Mutants of a nanobody designed against a BolA family protein

The target was a bacterial BolA family transcriptional regulator.

Target sequence: MPVSAQQIETRLREVLDPVVLAVQDDSHLHAGHAGAREGRHFSVHVVSQRFHGLSRLARHRLVYDALAPLIPQGIHALALRTQAPDET

Starting nanobody, numbered sequentially rather than by an antibody scheme: ELQLVESGGGLVQAGGSLTVSCAASGFTFSSYNMHWSRQAPGKERELVATIILGDLKIYADTVKGRFTISRDNAKNTLYLQMNSLKPEDTAMYYCARGDIYNFWYDYWGQGTQVTVSG

Folding the sequences together gives this model.
Amino acid sequence: MPVSAQQIETRLREVLDPVVLAVQDDSHLHAGHAGAREGRHFSVHVVSQRFHGLSRLARHRLVYDALAPLIPQGIHALALRTQAPDET
Amino acid sequence: ELQLVESGGGLVQAGGSLTVSCAASGFTFSSYNMHWSRQAPGKERELVATIILGDLKIYADTVKGRFTISRDNAKNTLYLQMNSLKPEDTAMYYCARGDIYNFWYDYWGQGTQVTVSG
Repeated sequence: MPVSAQQIETRLREVLDPVVLAVQDDSHLHAGHAGAREGRHFSVHVVSQRFHGLSRLARHRLVYDALAPLIPQGIHALALRTQAPDET
Repeated sequence: ELQLVESGGGLVQAGGSLTVSCAASGFTFSSYNMHWSRQAPGKERELVATIILGDLKIYADTVKGRFTISRDNAKNTLYLQMNSLKPEDTAMYYCARGDIYNFWYDYWGQGTQVTVSG
């Protein structure tokens, strides 16, 4: 079964304890031949205290570590918006 | 001109080892995430291994513990060391690059065939 937005949400809630989380399957916006064959595209907005004081690269690494089991199941693109609660 | 050229594929017995390489040119290699994918006949292309954000390595469950992805930024080369090969690993193996902050696959090589008999 292909990876879903709900699987991504469940994993991010479990690992990052976010105060805000929105996951959107954007695959229809990338319905070109390569995008459709290469897997799914997601936008993720996550607000978590675990991002406090971290650089953009470090925040992205936390997200990718959390999603590592799902990435090979068809995640081909993640557009990430990562914030600490005091940045909202 | 942007190029990704895979090499090192071939026929190998089950349980054997093989290293495939991808020579990159025409772009700043160290600035991109790099990936290995594979496609067996009649199947969809699937991610095998990736190096993202400079040094984070992620593997498909089917190859974990047997395959190792690495890159040499000085030589503009991506590697995949494949150990304990199984017939199920038979596929065309493709090198691909993507933006360092996303998983976008924006260019693919032509592939190198790996055939595991046995």

All structures, and all judgments of whether a mutation helped, hurt or preserved binding, were computed rather than measured.

Introduced into this binder, W104Y was predicted to be a neutral change for binding. In CDR3, the tryptophan had rested against target H30, H41 and A77, and tyrosine kept the last two. Binder F103 gained a contact with target I75 and backbone hydrogen bonds to target Y64 and L78, while binder L53 and Y101 both lost contact with target H60. These gains and losses may have cancelled, and the starting sequence remained the best design so far.

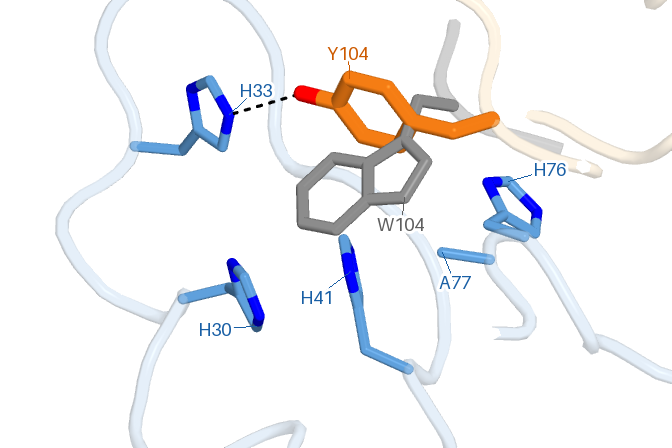
W104Y near target H30, H33, H41, H76 and A77, with the old side chain in gray, the new one in orange and target residues in blue. Dashes in these pictures mark polar contacts in a single prediction; some don't hold up in repeat predictions, and the text doesn't count them.

Here I52N sharply lowered predicted binding. The isoleucine, in CDR2, had lain against target Y64, and the mutant could not be placed reliably on the target. Asparagine is similar in size but carries a polar amide, so the likely cost was the loss of a nonpolar partner for the tyrosine ring. I52 was kept.

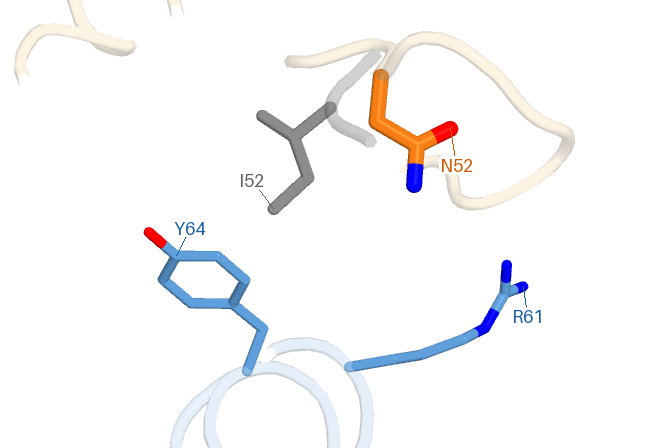
I52N laid onto the earlier design's pose, beside target R61 and Y64.

Y101M gave a better binder in the prediction. Like the tyrosine before it, this CDR3 methionine touched target R56, L57 and H60, but its backbone also formed hydrogen bonds to target H60 and Y64. Binder L53 lost its contact with target H60. A slimmer, flexible side chain may have let the loop settle against the target helix, showing how a side-chain change can act through the backbone. This mutant became the best design so far.

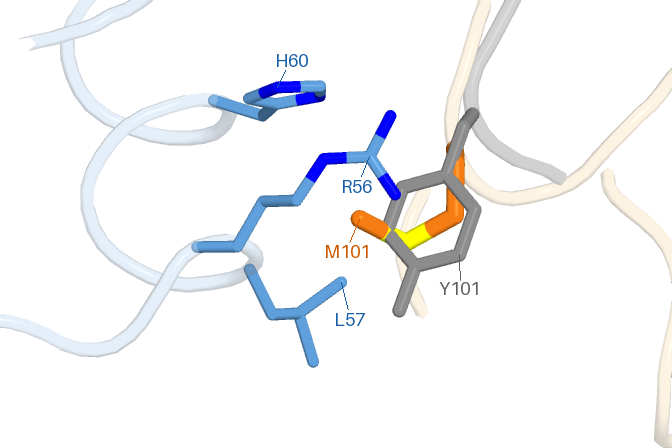
Y101M with target R56, L57 and H60.

The model said Y105R left the interface about as strong as before. The CDR3 tyrosine had leaned on target H76. Arginine preserved that contact and added hydrogen bonds to the histidine and to the backbone of target I75 and H76. Extra hydrogen bonds need not bring a net gain, perhaps because the groups involved must first give up bonds to water. The mutation was not carried forward.

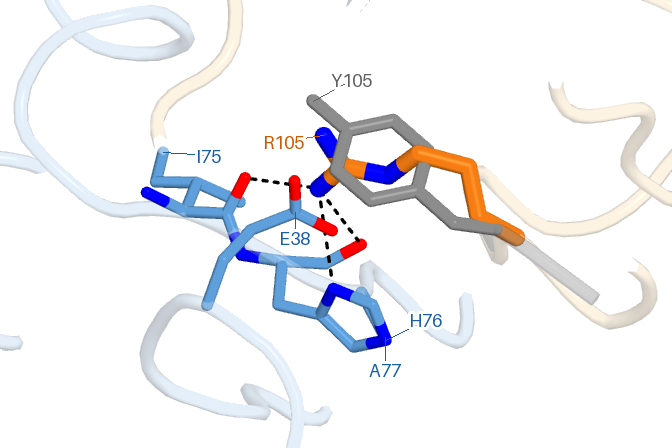
Y105R with target E38, I75, H76 and A77.

Introduced into CDR3, N102I was a predicted setback for binding. The asparagine had only grazed target H60, Y64, L78, A79 and L80, and isoleucine made similarly faint contacts with target Y64, A77 and L78. The clearer change was next door, where binder M101 lost its packing against target L57 and H60 and its backbone hydrogen bond to that histidine. This suggested that N102 helped position its neighbor, and it stayed.

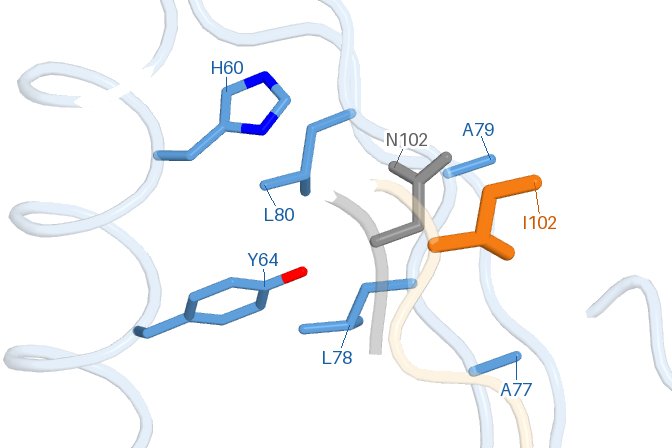
N102I among target H60, Y64, A77, L78, A79 and L80.

Here I52S greatly reduced computed binding. With serine replacing the CDR2 isoleucine that had met target Y64, no dependable bound arrangement emerged. Serine is both smaller and more polar. Taken with the asparagine mutant, it pointed to a need for hydrocarbon bulk against that ring, and the best design so far was unchanged.

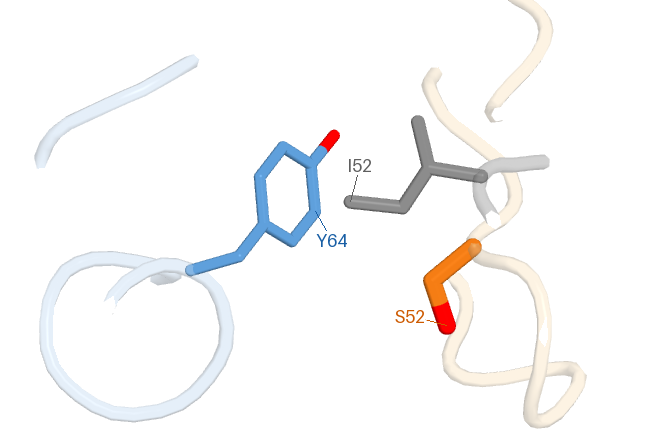
I52S beside target Y64.

L56R made a much worse binder, by prediction. This CDR2 leucine had also touched target Y64, and the mutant's placement was too uncertain for its contacts to be read. Arginine may have been a poor substitute both because it replaced a compact nonpolar group and because it brought positive charge near target R61. The leucine was retained.

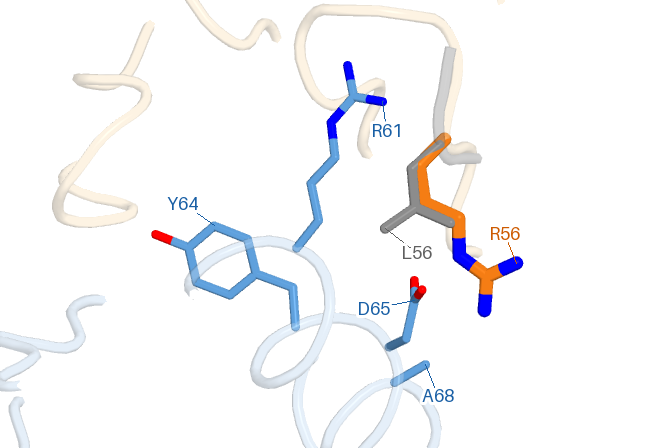
L56R with target R61, Y64, D65 and A68.

According to the model, F103L weakened the interface. The CDR3 phenylalanine had reached target Y64, I71, I75, H76 and L78, spanning helix and strand. Leucine kept the backbone hydrogen bond to target Y64 but no longer reached target I75 or H76, and its backbone pairing moved from target A77 to L78. Binder L53 regained target H60. The smaller side chain probably filled this broad, largely nonpolar patch less completely, and F103 stayed.

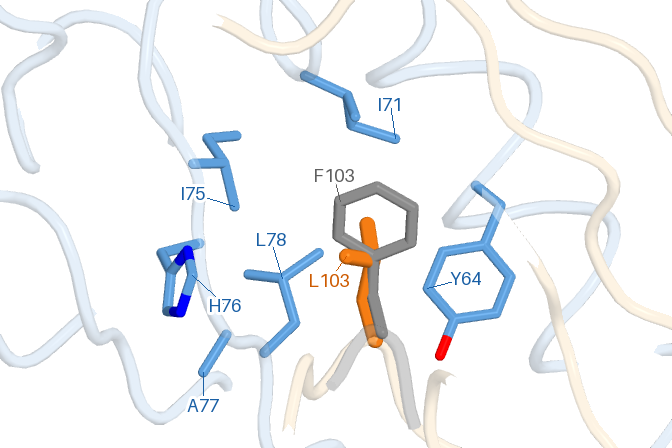
F103L among target Y64, I71, I75, H76, A77 and L78.

Placed in this binder, D55Y was a setback for predicted binding. The CDR2 aspartate had formed a salt bridge with target R61. Tyrosine instead lay against that arginine and hydrogen-bonded to it and to target D65. Elsewhere, binder I58 gained target I71 and binder W104 gained target H33, while binder L47 lost target P72. The new contacts apparently did not repay the loss of a charge pair, so the mutation was dropped.

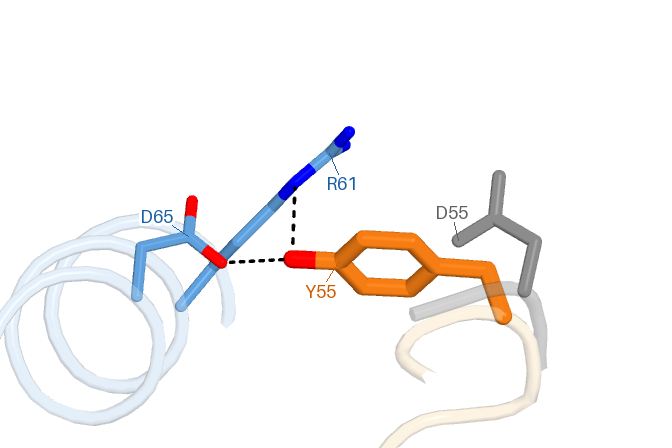
D55Y with target R61 and D65.

Here W104S raised predicted binding by a large margin. In the best design so far, this CDR3 tryptophan had packed only against target A77, and serine merely brushed target H76. The gains appeared elsewhere: binder F103 formed a backbone-to-backbone hydrogen bond with target L78, and binder L53 met target H60 again. Removing a bulky ring may have let the loop sit better along the target strand. W104S was carried forward with Y101M.

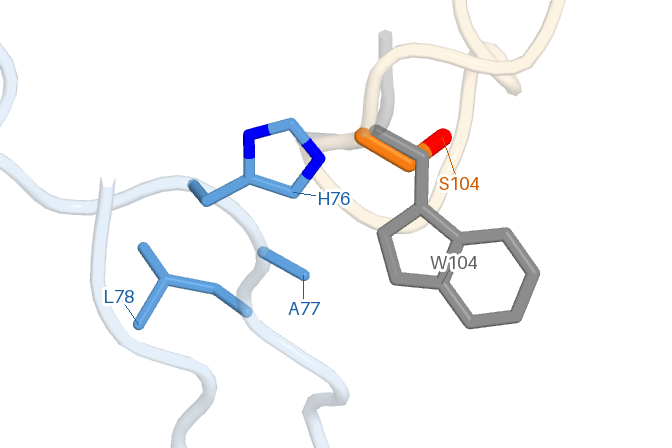
W104S near target H76, A77 and L78.

S104L produced a far worse binder in the calculation. Leucine pressed against target A77, where serine had made only a glancing contact with target H76. Meanwhile, binder N102 lost the hydrogen bond it had been making to the backbone of target L80. Bulk at this position seemed to buy a local contact at the expense of the surrounding loop, and serine was kept.

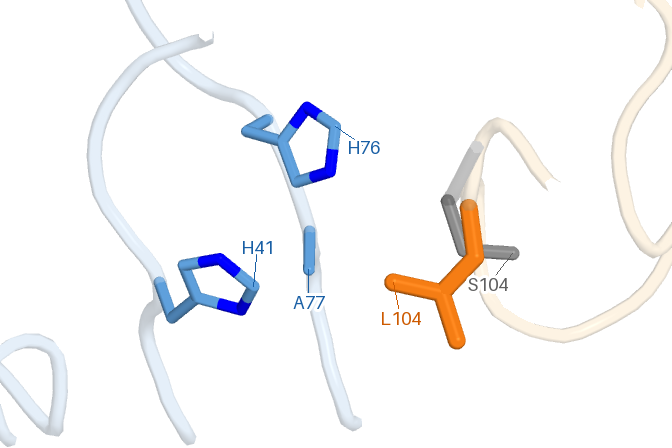
S104L near target H41, H76 and A77.

The model indicated that L53W weakened the interface. The CDR2 leucine had nestled among target L57, H60, R61 and Y64. Tryptophan kept target L57 and R61 and added A58, but gave up H60 and Y64. The backbone of binder G54 gained a hydrogen bond to target R61 and binder L56 gained target D65, while the salt bridge from binder D55 disappeared. The large ring probably disturbed the fit of CDR2 along the helix, and it was not adopted.

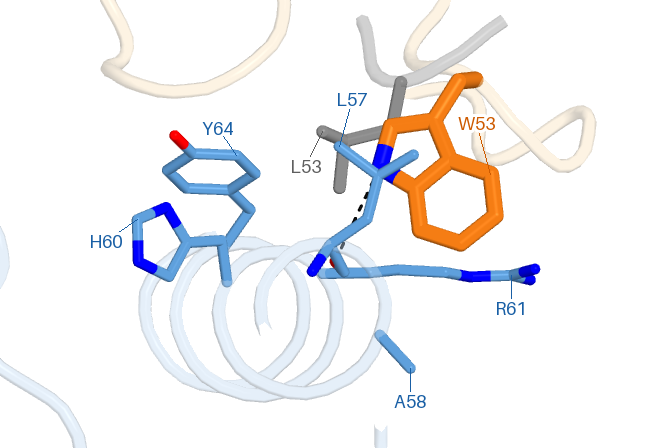
L53W with target L57, A58, H60, R61 and Y64.

Introduced into this binder, Y105N was a major setback for computed binding. The CDR3 tyrosine had rested on target H76, and the mutant yielded no trustworthy complex. Since arginine had been tolerated earlier, an aromatic ring did not seem essential. More likely, the position needed a side chain long enough to lie against the histidine, and asparagine fell short. Y105 remained.

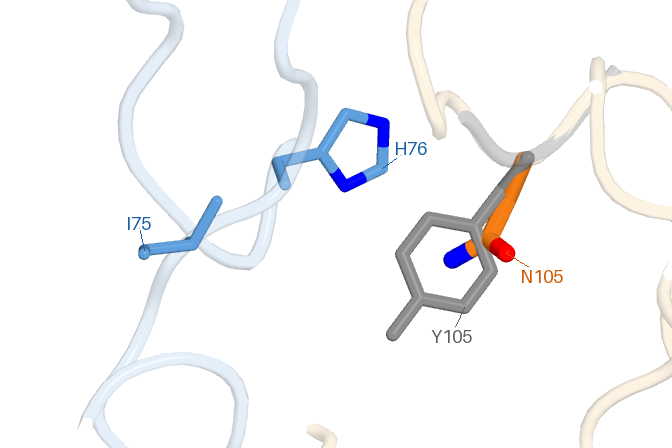
Y105N laid onto the earlier design's pose, beside target I75 and H76.

Here L56N lowered predicted binding steeply. In the best design so far, this CDR2 leucine only skimmed target R61, Y64 and D65, yet the mutant could not be positioned with confidence. Such light contacts did not explain so large an effect. With both arginine and asparagine faring badly, one possibility was that leucine supported the loop's shape or sheltered the nonpolar contacts nearby. It was left in place.

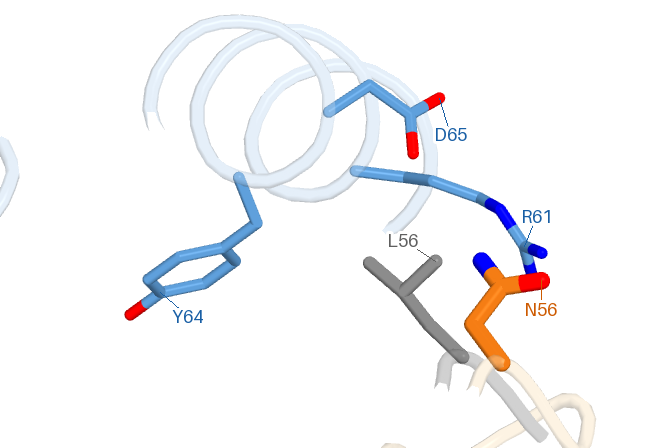
L56N laid onto the earlier design's pose, near target R61, Y64 and D65.

D55E was predicted to give a far worse binder. Glutamate preserved the negative charge in CDR2, but the salt bridge to target R61 dwindled to a marginal contact, and binder L53 lost target H60. The extra methylene group presumably put the carboxylate in the wrong place. A conservative substitution can be costly when geometry matters, and aspartate was kept.

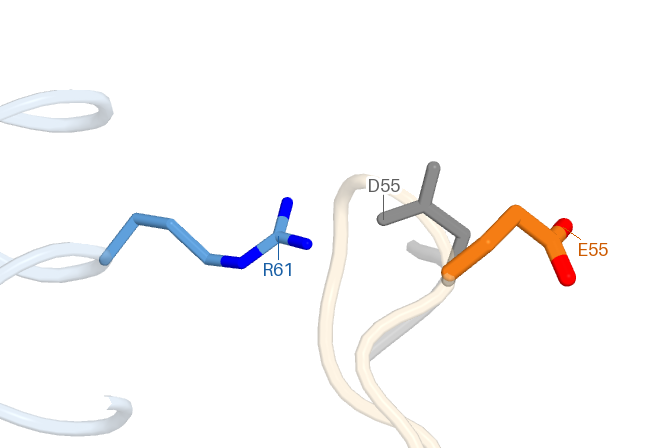
D55E beside target R61.

The model said N102I, now made alongside S104, greatly weakened the interface. In this background the CDR3 asparagine had touched target A79 and hydrogen-bonded to the backbone of target L80. Isoleucine, whose side chain cannot form that bond, lay against target Y64 instead, and the binder shifted on the target. Binder M101 lost its contact with target L57 and its backbone hydrogen bonds to target H60 and Y64. The penalty exceeded that of the earlier N102I mutant, perhaps because the asparagine now had more to lose. N102 stayed.

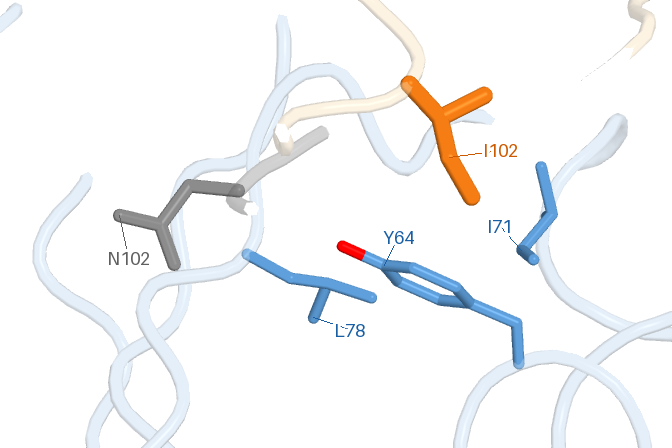
N102I with the old binder laid onto the new pose, near target Y64, I71 and L78.

Put into this binder, S104K was a severe setback for predicted binding. The binder changed its placement, and the CDR3 lysine ended up just grazing target L57, whereas serine had been beside target H76. Either length or positive charge could have been responsible, though size was the simplest explanation that also covered tryptophan, tyrosine and leucine here. The mutation was discarded.

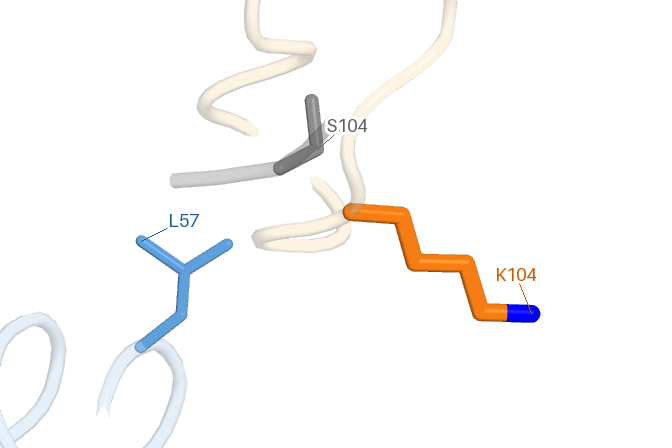
S104K with the old binder laid onto the new pose, near target L57.

The best design overall carried Y101M and W104S. It was predicted to bind far better than the starting nanobody, although confidence in its modelled interface was only moderate.

Final sequence: ELQLVESGGGLVQAGGSLTVSCAASGFTFSSYNMHWSRQAPGKERELVATIILGDLKIYADTVKGRFTISRDNAKNTLYLQMNSLKPEDTAMYYCARGDIMNFSYDYWGQGTQVTVSG

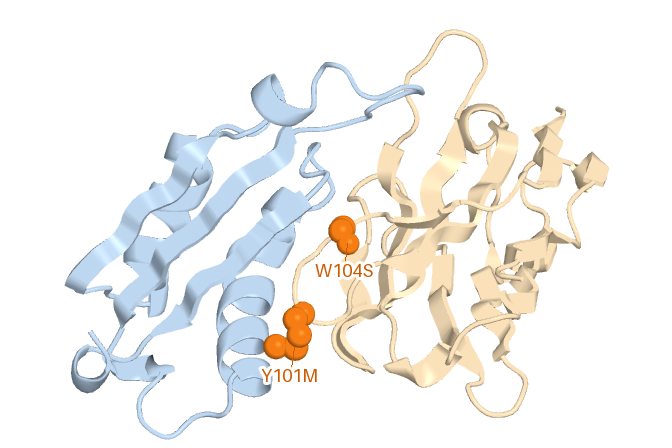
The whole final complex, with the target in pale blue, the binder in pale orange and the side chains changed by Y101M and W104S as orange spheres.

Against the target helix bearing L57, H60, R61 and Y64, the predictions favored medium-sized nonpolar side chains in CDR2: isoleucine at binder position 52 and leucine at 53 and 56. Beside them, they favored aspartate at 55 for its salt bridge to target R61. Other contacts in the final model were never tested by mutation: binder I58 on target A68 and P72, binder framework L47 on target I71 and P72, and a salt bridge from binder framework R45 to target E38.

In CDR3, the predictions favored side chains that appeared to let the loop fit closely and form hydrogen bonds through its backbone. That meant flexible methionine at 101, asparagine at 102 to bond to the target strand, and phenylalanine at 103 to cover the patch around target Y64, I71 and L78. Position 104 did best with a small serine, and 105 with a long side chain, tyrosine or arginine, against target H76.

The changes to avoid, by these predictions, were polar or charged replacements at binder positions 52 and 56, an oversized ring at 53, a longer or uncharged residue at 55, a branched nonpolar residue at 102, shorter side chains at 103 and 105, and bulk at 104. Added contacts alone were a poor guide, since a mutation's effect on its neighbors often seemed to matter as much as what it touched itself.